The target is a HEPN domain-containing protein from Candidatus Gottesmanbacteria bacterium, possibly a single domain of it.

Target sequence: MNTYIALSSLAMDLDRVSIGLYRKSYKMADRFAEEALKRRREIDGKKVKPYIVKLLGDMERSLKSADNDRKAEDTLMYSTLFQNAALAIK

Starting minibinder: MKTEELIEILDEAIEAAEELGGEAELYNFRDLKLSLINGSGPSERVVKNQLEAFLGYIDDNDDDDDDDDEAREKAREVAEKYIEKLEKSLKQ

Backbone model:
């Protein structure tokens, strides 16, 4: 899997989680949270810097939170983080 | 804390990222600043988390023999100072 594509796809999924949570479309948010976790598993930790691996773990924990307001804010944050990381790789 | 203070923090972080050459980190901070200017966040917690991510970048960006030590140490000081300030603000 191309790391750029994986990070960009993850960022898109996380953006949709955030949008879903802000709209209170919780089924949408859950659907894309599941997709984000699948894409996270496609990212080879050996192909990214250690701080990105830590951030991926932090993102996974955020997706499991029951605090939807915090999660909406955090998923938007992680979406931006990973999109910019992907752009820096290309 | 006040929006103006968050903007000042982000401006210092932007300068530090520019000096260190962290392209992704620079864009992260610029995105946050634009959001503040547009009135759409971010919260203090998100700014703190981004500074913590930046600190991780600084720690992992050991790509050489220390040619960038001064810029790296300045960036670390900026990140640590404002992480501490934001932690205190969030406890209030």
């Amino acid at each position: 899997m191309n790391t750029y594509i994986a990070l960009s796809s993850l960022a898109m999924d996380l953006d949709r989680v955030s949008i879903g949570l802000y709209r209170k479309s919780y089924k949408m948010a859950d659907r894309f949270a599941e997709e984000a976790l699948k894409r996270r598993r496609e990212i080879d930790g050996k192909k990214v810097k250690p701080y990105i691996v830590k951030l991926l773990g932090d993102m996974e924990r955020s997706l499991k939170s029951a605090d939807n307001d915090r999660k909406a804010e955090d998923t938007l944050m992680y979406s931006t983080l990973f999109q910019n990381a992907a752009l820096a790789i290309k | 804390m006040k929006t103006e203070e968050l903007i000042e923090i982000l401006d210092e972080a932007i300068e530090a990222a520019e000096e260190l050459g962290g392209e992704a980190e620079l864009y992260n901070f610029r995105d946050l600043k634009l959001s503040l200017i547009n009135g759409s966040g971010p919260s203090e917690r998100v700014v703190k988390n981004q500074l913590e991510a930046f600190l991780g970048y600084i720690d992992d960006n050991d790509d050489d023999d220390d040619d960038d030590d001064e810029a790296r140490e300045k960036a670390r000081e900026v990140a640590e100072k404002y992480i501490e300030k934001l932690e205190k603000s969030l406890k209030q």

All structures and binding outcomes here come from computation, and none has been measured.

Should A24->G + E25->D + A53->L be adopted, the target is predicted to be held far more weakly than by the baseline, the best design so far and initially the starting sequence. In binder helix 2, A24 rests against target N84 and E25 hydrogen-bonds to target Y51, while A53 in helix 3 meets target L55. The mutant cannot be placed reliably on the target. Glycine may loosen the helix, aspartate shortens the reach, and leucine may crowd L55.

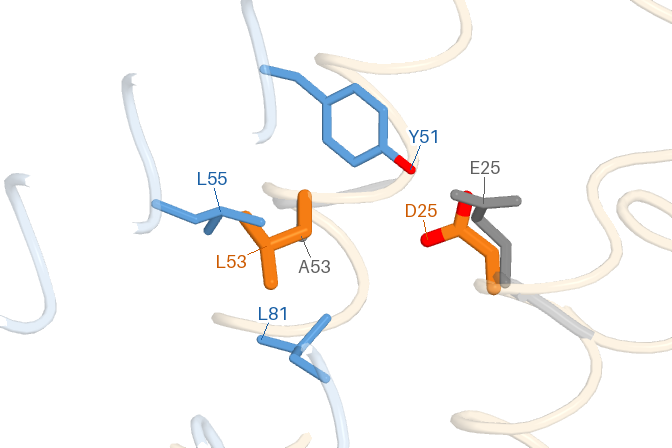
A53->L and E25->D on the baseline's pose near target Y51, L55 and L81, with old side chains gray, new ones orange and target residues blue. In every panel, a dashed line is a polar contact in that particular model; the text follows the consensus of the predictions, so the two can differ.

With R45->E + Q50->A introduced, predicted affinity falls sharply. In binder helix 3, R45 forms salt bridges with target E73 and D74, despite lying against the like-charged R70, and Q50 touches target L81. No dependable complex emerges. Glutamate would probably repel the acidic pair, and alanine offers L81 less surface.

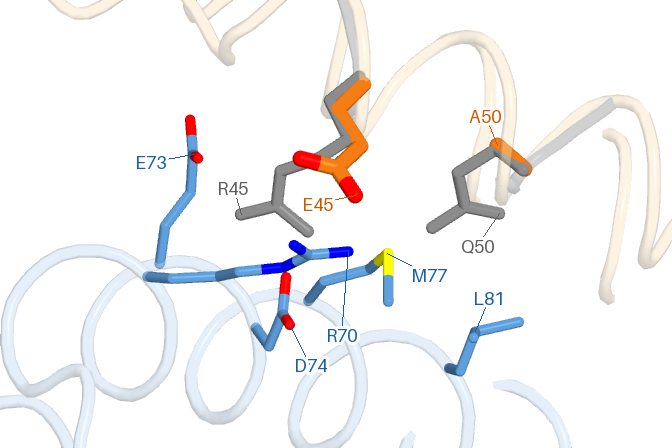
R45->E and Q50->A on the baseline's pose, with target R70, E73, D74, M77 and L81.

If V46->P + E84->K is made, modelled binding is much poorer. Binder V46 lies against target E73 and M77, whereas binder E84, in helix 4, has no steady contact. The mutant's placement is uncertain. Proline may distort helix 3 where it meets the target, though the charge reversal could also contribute.

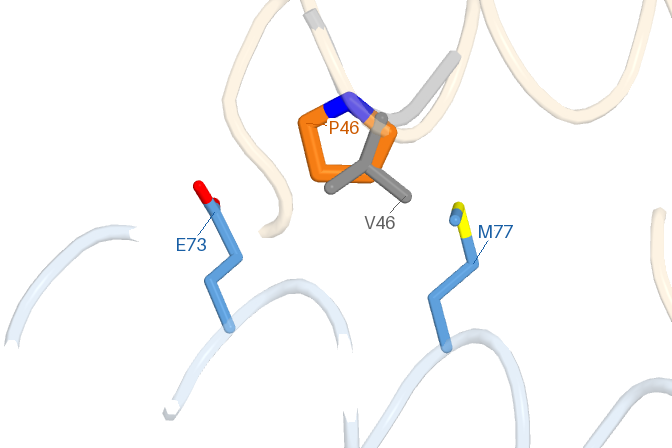
V46->P on the baseline's pose, with target E73 and M77.

The prediction is that D31->V + N61->D greatly weakens binding. D31, in binder helix 2, sits against target T80 and hydrogen-bonds to target N84, a bond valine's side chain cannot make. Binder loop residue N61 only grazes target K49. No reliable arrangement is found, and the missing bond is a plausible cause.

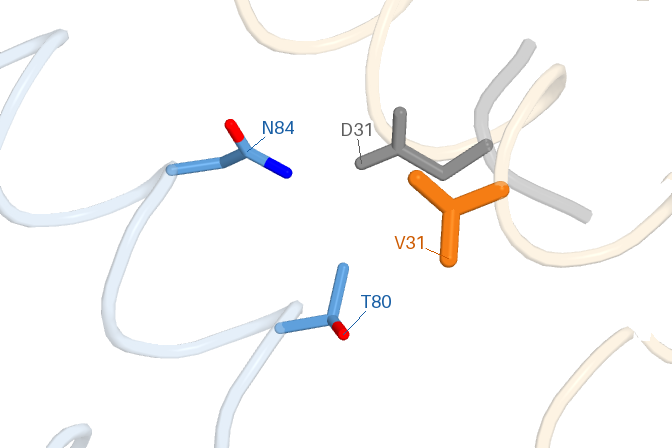
D31->V with target T80 and N84.

In the modelled complex, S43->E + G56->E is a strongly affinity-reducing change. Binder loop residue S43 hydrogen-bonds to target E73, including through backbone, and G56 in helix 3 brushes target Y51. The mutant has no well-defined position. Glutamate at 43 would bring like charges together, and at 56 it may lack room.

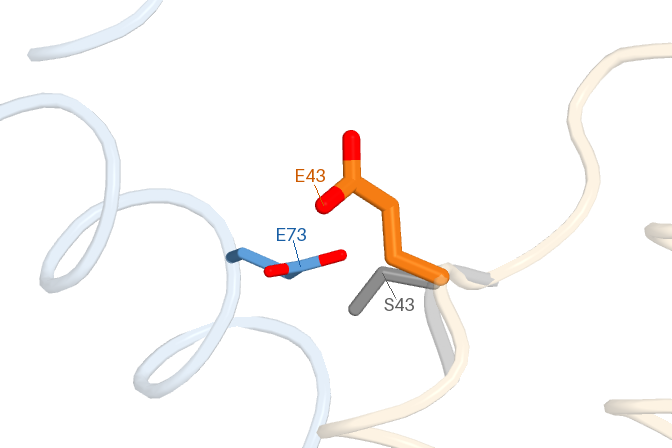
S43->E on the baseline's pose, with target E73.

For N28->D + S43->G, the computed verdict is a severely impaired binder. N28, in binder helix 2, touches target L81 and hydrogen-bonds to target N84. Aspartate puts a charge beside that leucine, while glycine removes the hydroxyl that S43 offers target E73. Either could account for the lack of a trustworthy complex.

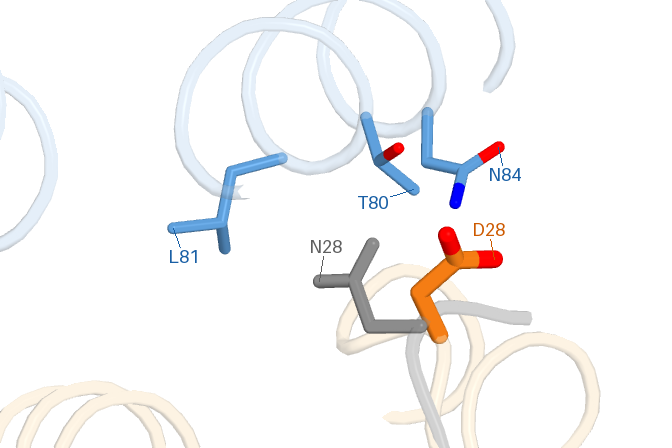
N28->D on the baseline's pose, with target T80, L81 and N84.

Should E25->P + Y57->H be adopted, a far weaker hold on the target is expected. Both original binder residues engage target Y51, E25 by a hydrogen bond and Y57 by contact from helix 3. Proline cannot make that bond, and histidine is a smaller, more polar ring. The mutant's placement is too uncertain to show which matters.

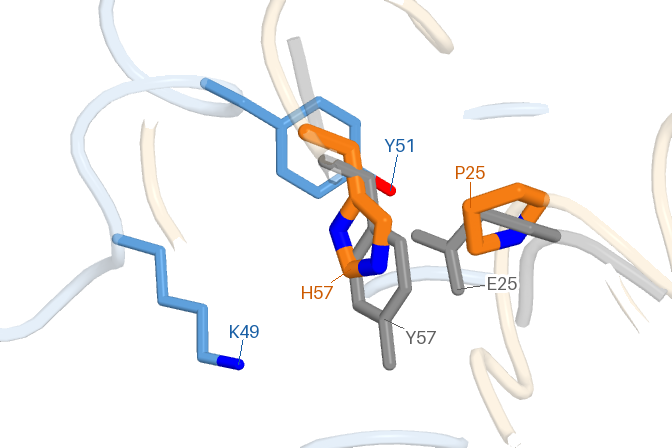
Y57->H and E25->P with target K49 and Y51.

With Q50->G + N61->E introduced, computed affinity drops steeply. Glycine removes the binder side chain touching target L81 and may destabilize helix 3. Glutamate at 61 could in principle pair with target K49, but no dependable complex supports this. Neither this mutant nor any before it is kept.

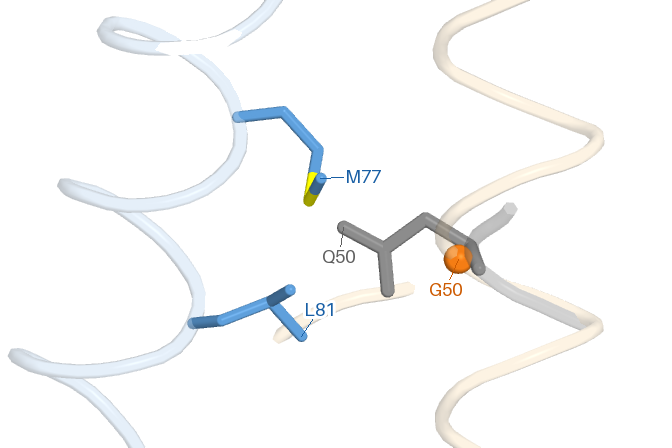
Q50->G with target M77 and L81.

If Y27->N + Q50->E is made, binding is predicted to be far better. In binder helix 2, the smaller N27 keeps the contact that tyrosine made with target N84. E50 still touches target L81 and now reaches M77 too. Wider coverage of this hydrophobic patch may help, though it hardly explains so large a gain, and neither substitution is tested alone. The mutant becomes the baseline.

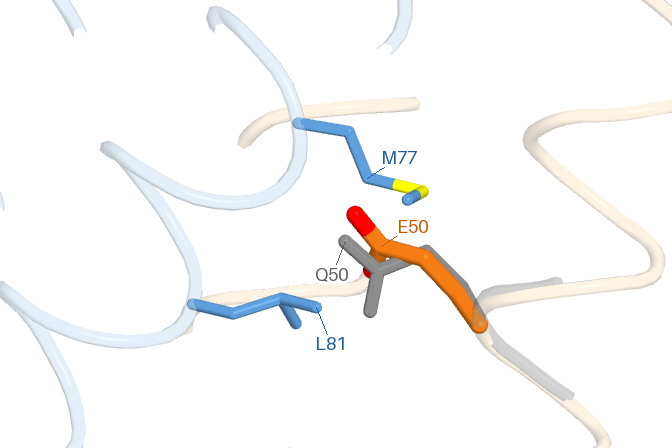
Q50->E with target M77 and L81.

The prediction is that V46->I + E50->Y strengthens binding. Binder I46 keeps valine's contacts with target E73 and M77, and Y50 keeps those with target M77 and L81. Both side chains are larger and more hydrophobic, which plausibly suits the methionine and leucine. Although binder S43 loses its backbone hydrogen bond to E73, the gain stands and both substitutions are carried forward.

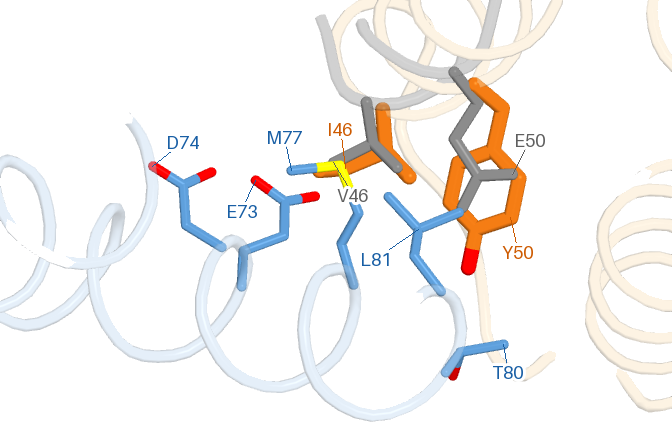
E50->Y and V46->I with target E73, D74, M77, T80 and L81.

In the modelled complex, N28->D + S35->R + N38->R is an affinity-reducing change. Binder D28 retains asparagine's contact with target L81 and its hydrogen bond to target N84. Further along helix 2, where neither original residue has a steady contact, R35 only skims target L76 and R38 finds no partner. The contacts do not explain the decline, though a charge beside L81 may be costly. The baseline stays.

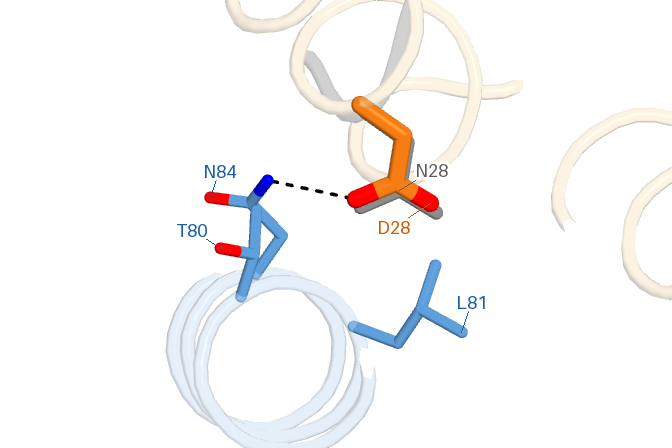
N28->D with target T80, L81 and N84.

For N28->D + S35->R, the computed verdict is a severely impaired binder. Binder D28 still bonds to target N84 but loses target L81, and R35 again only skims target L76. This mutant differs from the previous one only in lacking N38->R, so that arginine appears to soften the loss without a steady contact of its own. The baseline is unchanged.

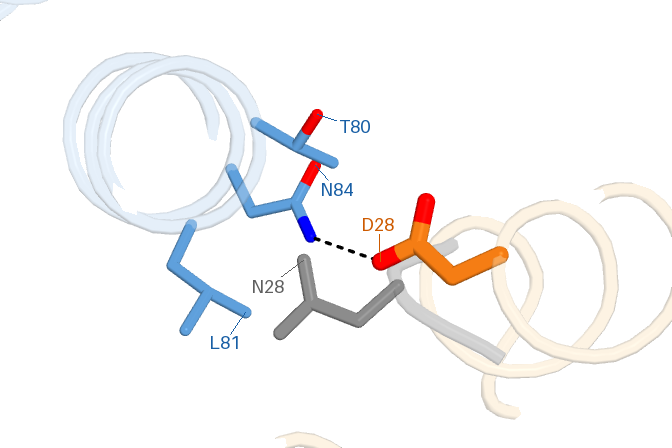
N28->D beside target T80, L81 and N84.

Should A24->N + D31->N + N61->A be adopted, the target is predicted to be held far more weakly. Binder N24 still touches target N84, but N31 loses aspartate's contacts with target T80 and N84. A61 gives up the hydrogen bond that N61 makes to target K49 in this baseline. Binder N27 also leaves N84, and N28 leaves target L81, suggesting that helix 2 is less well seated. The mutant is dropped.

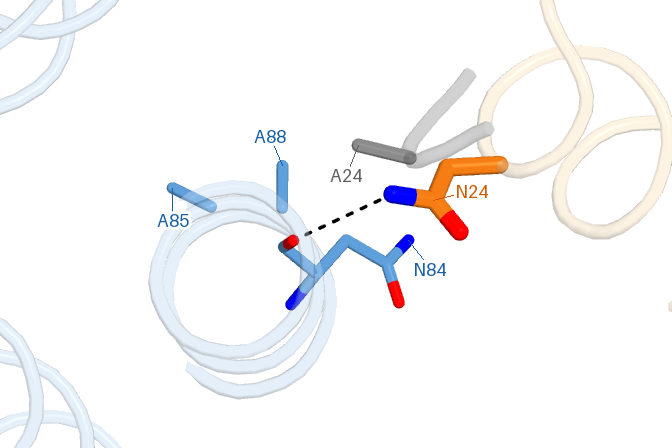
A24->N with target N84, A85 and A88.

With E23->P + S43->A + R45->L introduced, predicted affinity falls sharply. Binder E23, in helix 2, only brushes target A88. The other substitutions remove the S43 hydroxyl and the R45 charge, the binder's polar links to target E73 and D74. Leaving those acids unpartnered may be why no reliable complex is found, though proline could also disturb the helix. The baseline stays.

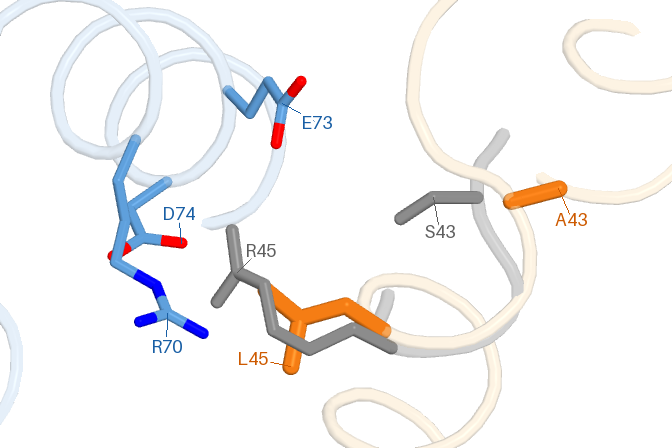
R45->L and S43->A with target R70, E73 and D74.

If I46->H + Y50->I is made, modelled binding is much poorer. Binder H46 keeps target M77 but loses E73. I50 still touches target M77 and L81, and binder Y57 gains a contact with target K49. Histidine may fit less well than isoleucine, and a branched side chain at 50 may cover less than the ring does. Neither substitution is kept.

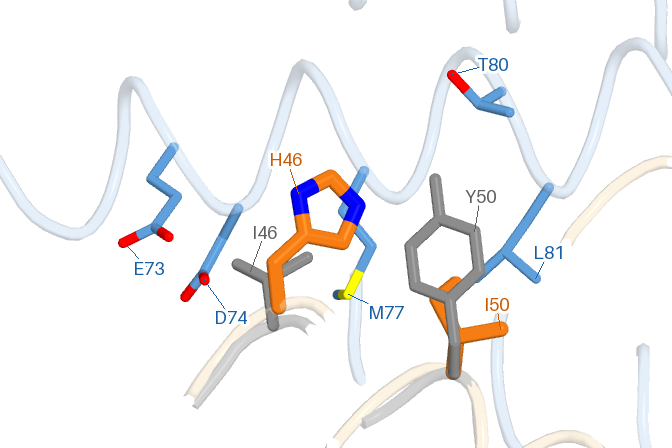
Y50->I and I46->H with target E73, D74, M77, T80 and L81.

The prediction is that E25->P + D59->N + D63->I strengthens binding. Binder P25 gives up the hydrogen bond to target Y51, and A24 loses target N84. Positions 59, in helix 3, and 63, in the following loop, have no steady contact before or after. The contacts do not explain the gain, which might reflect helix shape or the removal of three negative charges. Proline is tolerated here, which casts suspicion on Y57->H in the earlier pairing, albeit on a different baseline. All three substitutions are carried forward.

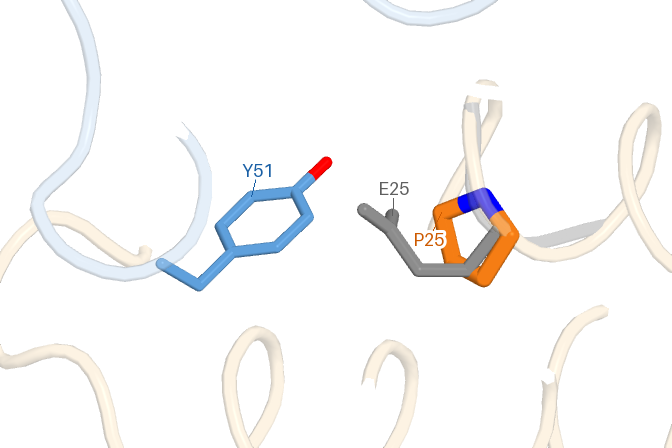
E25->P with target Y51.

In the modelled complex, S43->Q + Y57->F is a roughly affinity-neutral change. Binder Q43 trades serine's hydrogen bond for a glancing contact with target E73, while F57 lies against target Y51 as tyrosine does. Unless the two effects cancel, neither hydroxyl seems essential. The baseline stays.

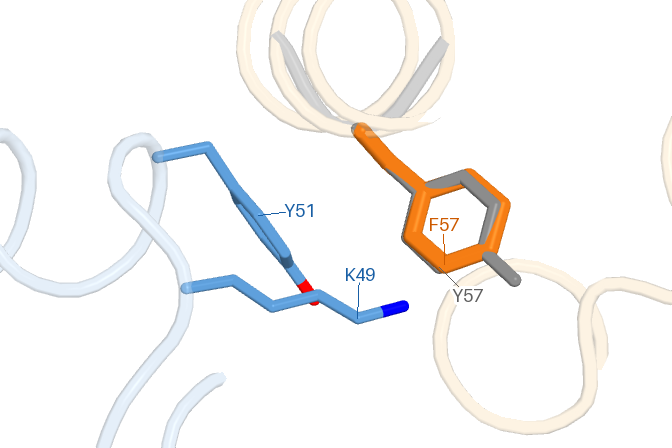
Y57->F with target K49 and Y51.

For I46->N + D62->W, the computed verdict is an impaired binder. Binder N46 keeps target E73 but loses M77, and loop position 62 has no steady contact as either residue. A polar amide probably suits the methionine less well than isoleucine does. The mutant is not kept.

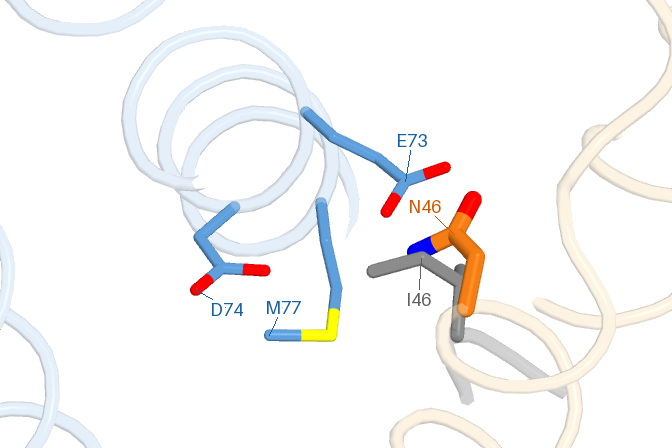
I46->N with target E73, D74 and M77.

The best design overall carries E25->P + Y27->N + V46->I + Q50->Y + D59->N + D63->I. Its interface is modelled with confidence, and it is predicted to bind far better than the starting design.

Final sequence: MKTEELIEILDEAIEAAEELGGEAPLNNFRDLKLSLINGSGPSERIVKNYLEAFLGYINDNDIDDDDDDEAREKAREVAEKYIEKLEKSLKQ

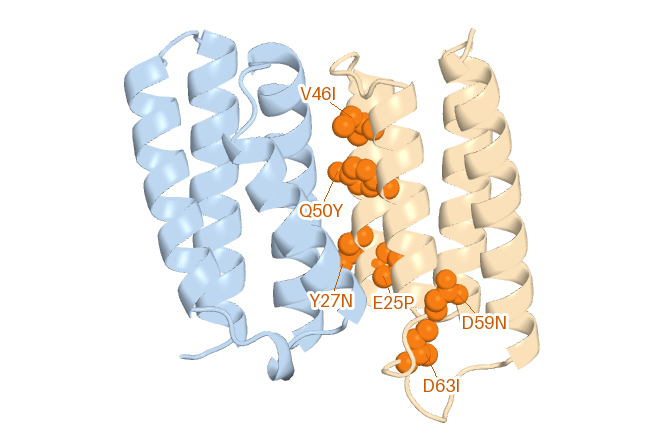
The final complex, with the target pale blue, the binder pale orange and side chains that differ from the start as orange spheres.

The predictions favor a binder whose helix 3 covers target M77 and L81, with isoleucine at 46 and tyrosine at 50, which in the final design also reaches target T80. Binder N49 adds to the cover on M77, and A53 meets target L55. At one end of this patch, the favored designs keep R45 against target E73 and D74, with a neutral polar residue at 43. At the other, an aromatic ring at 57, tyrosine or phenylalanine, lies against target Y51, while binder D60 touches target P50 and Y51 and bonds to the Y51 backbone. From helix 2, N27, N28 and D31 gather around target N84, the latter two hydrogen-bonding to it. The bond from position 25 to Y51 appears dispensable.

Since every mutant combines substitutions, the things to avoid are inferences. The predictions disfavor designs with an acid at 28 or 43, a replacement for D31 or R45, proline or a polar residue at 46, alanine or glycine at 50, or histidine at 57.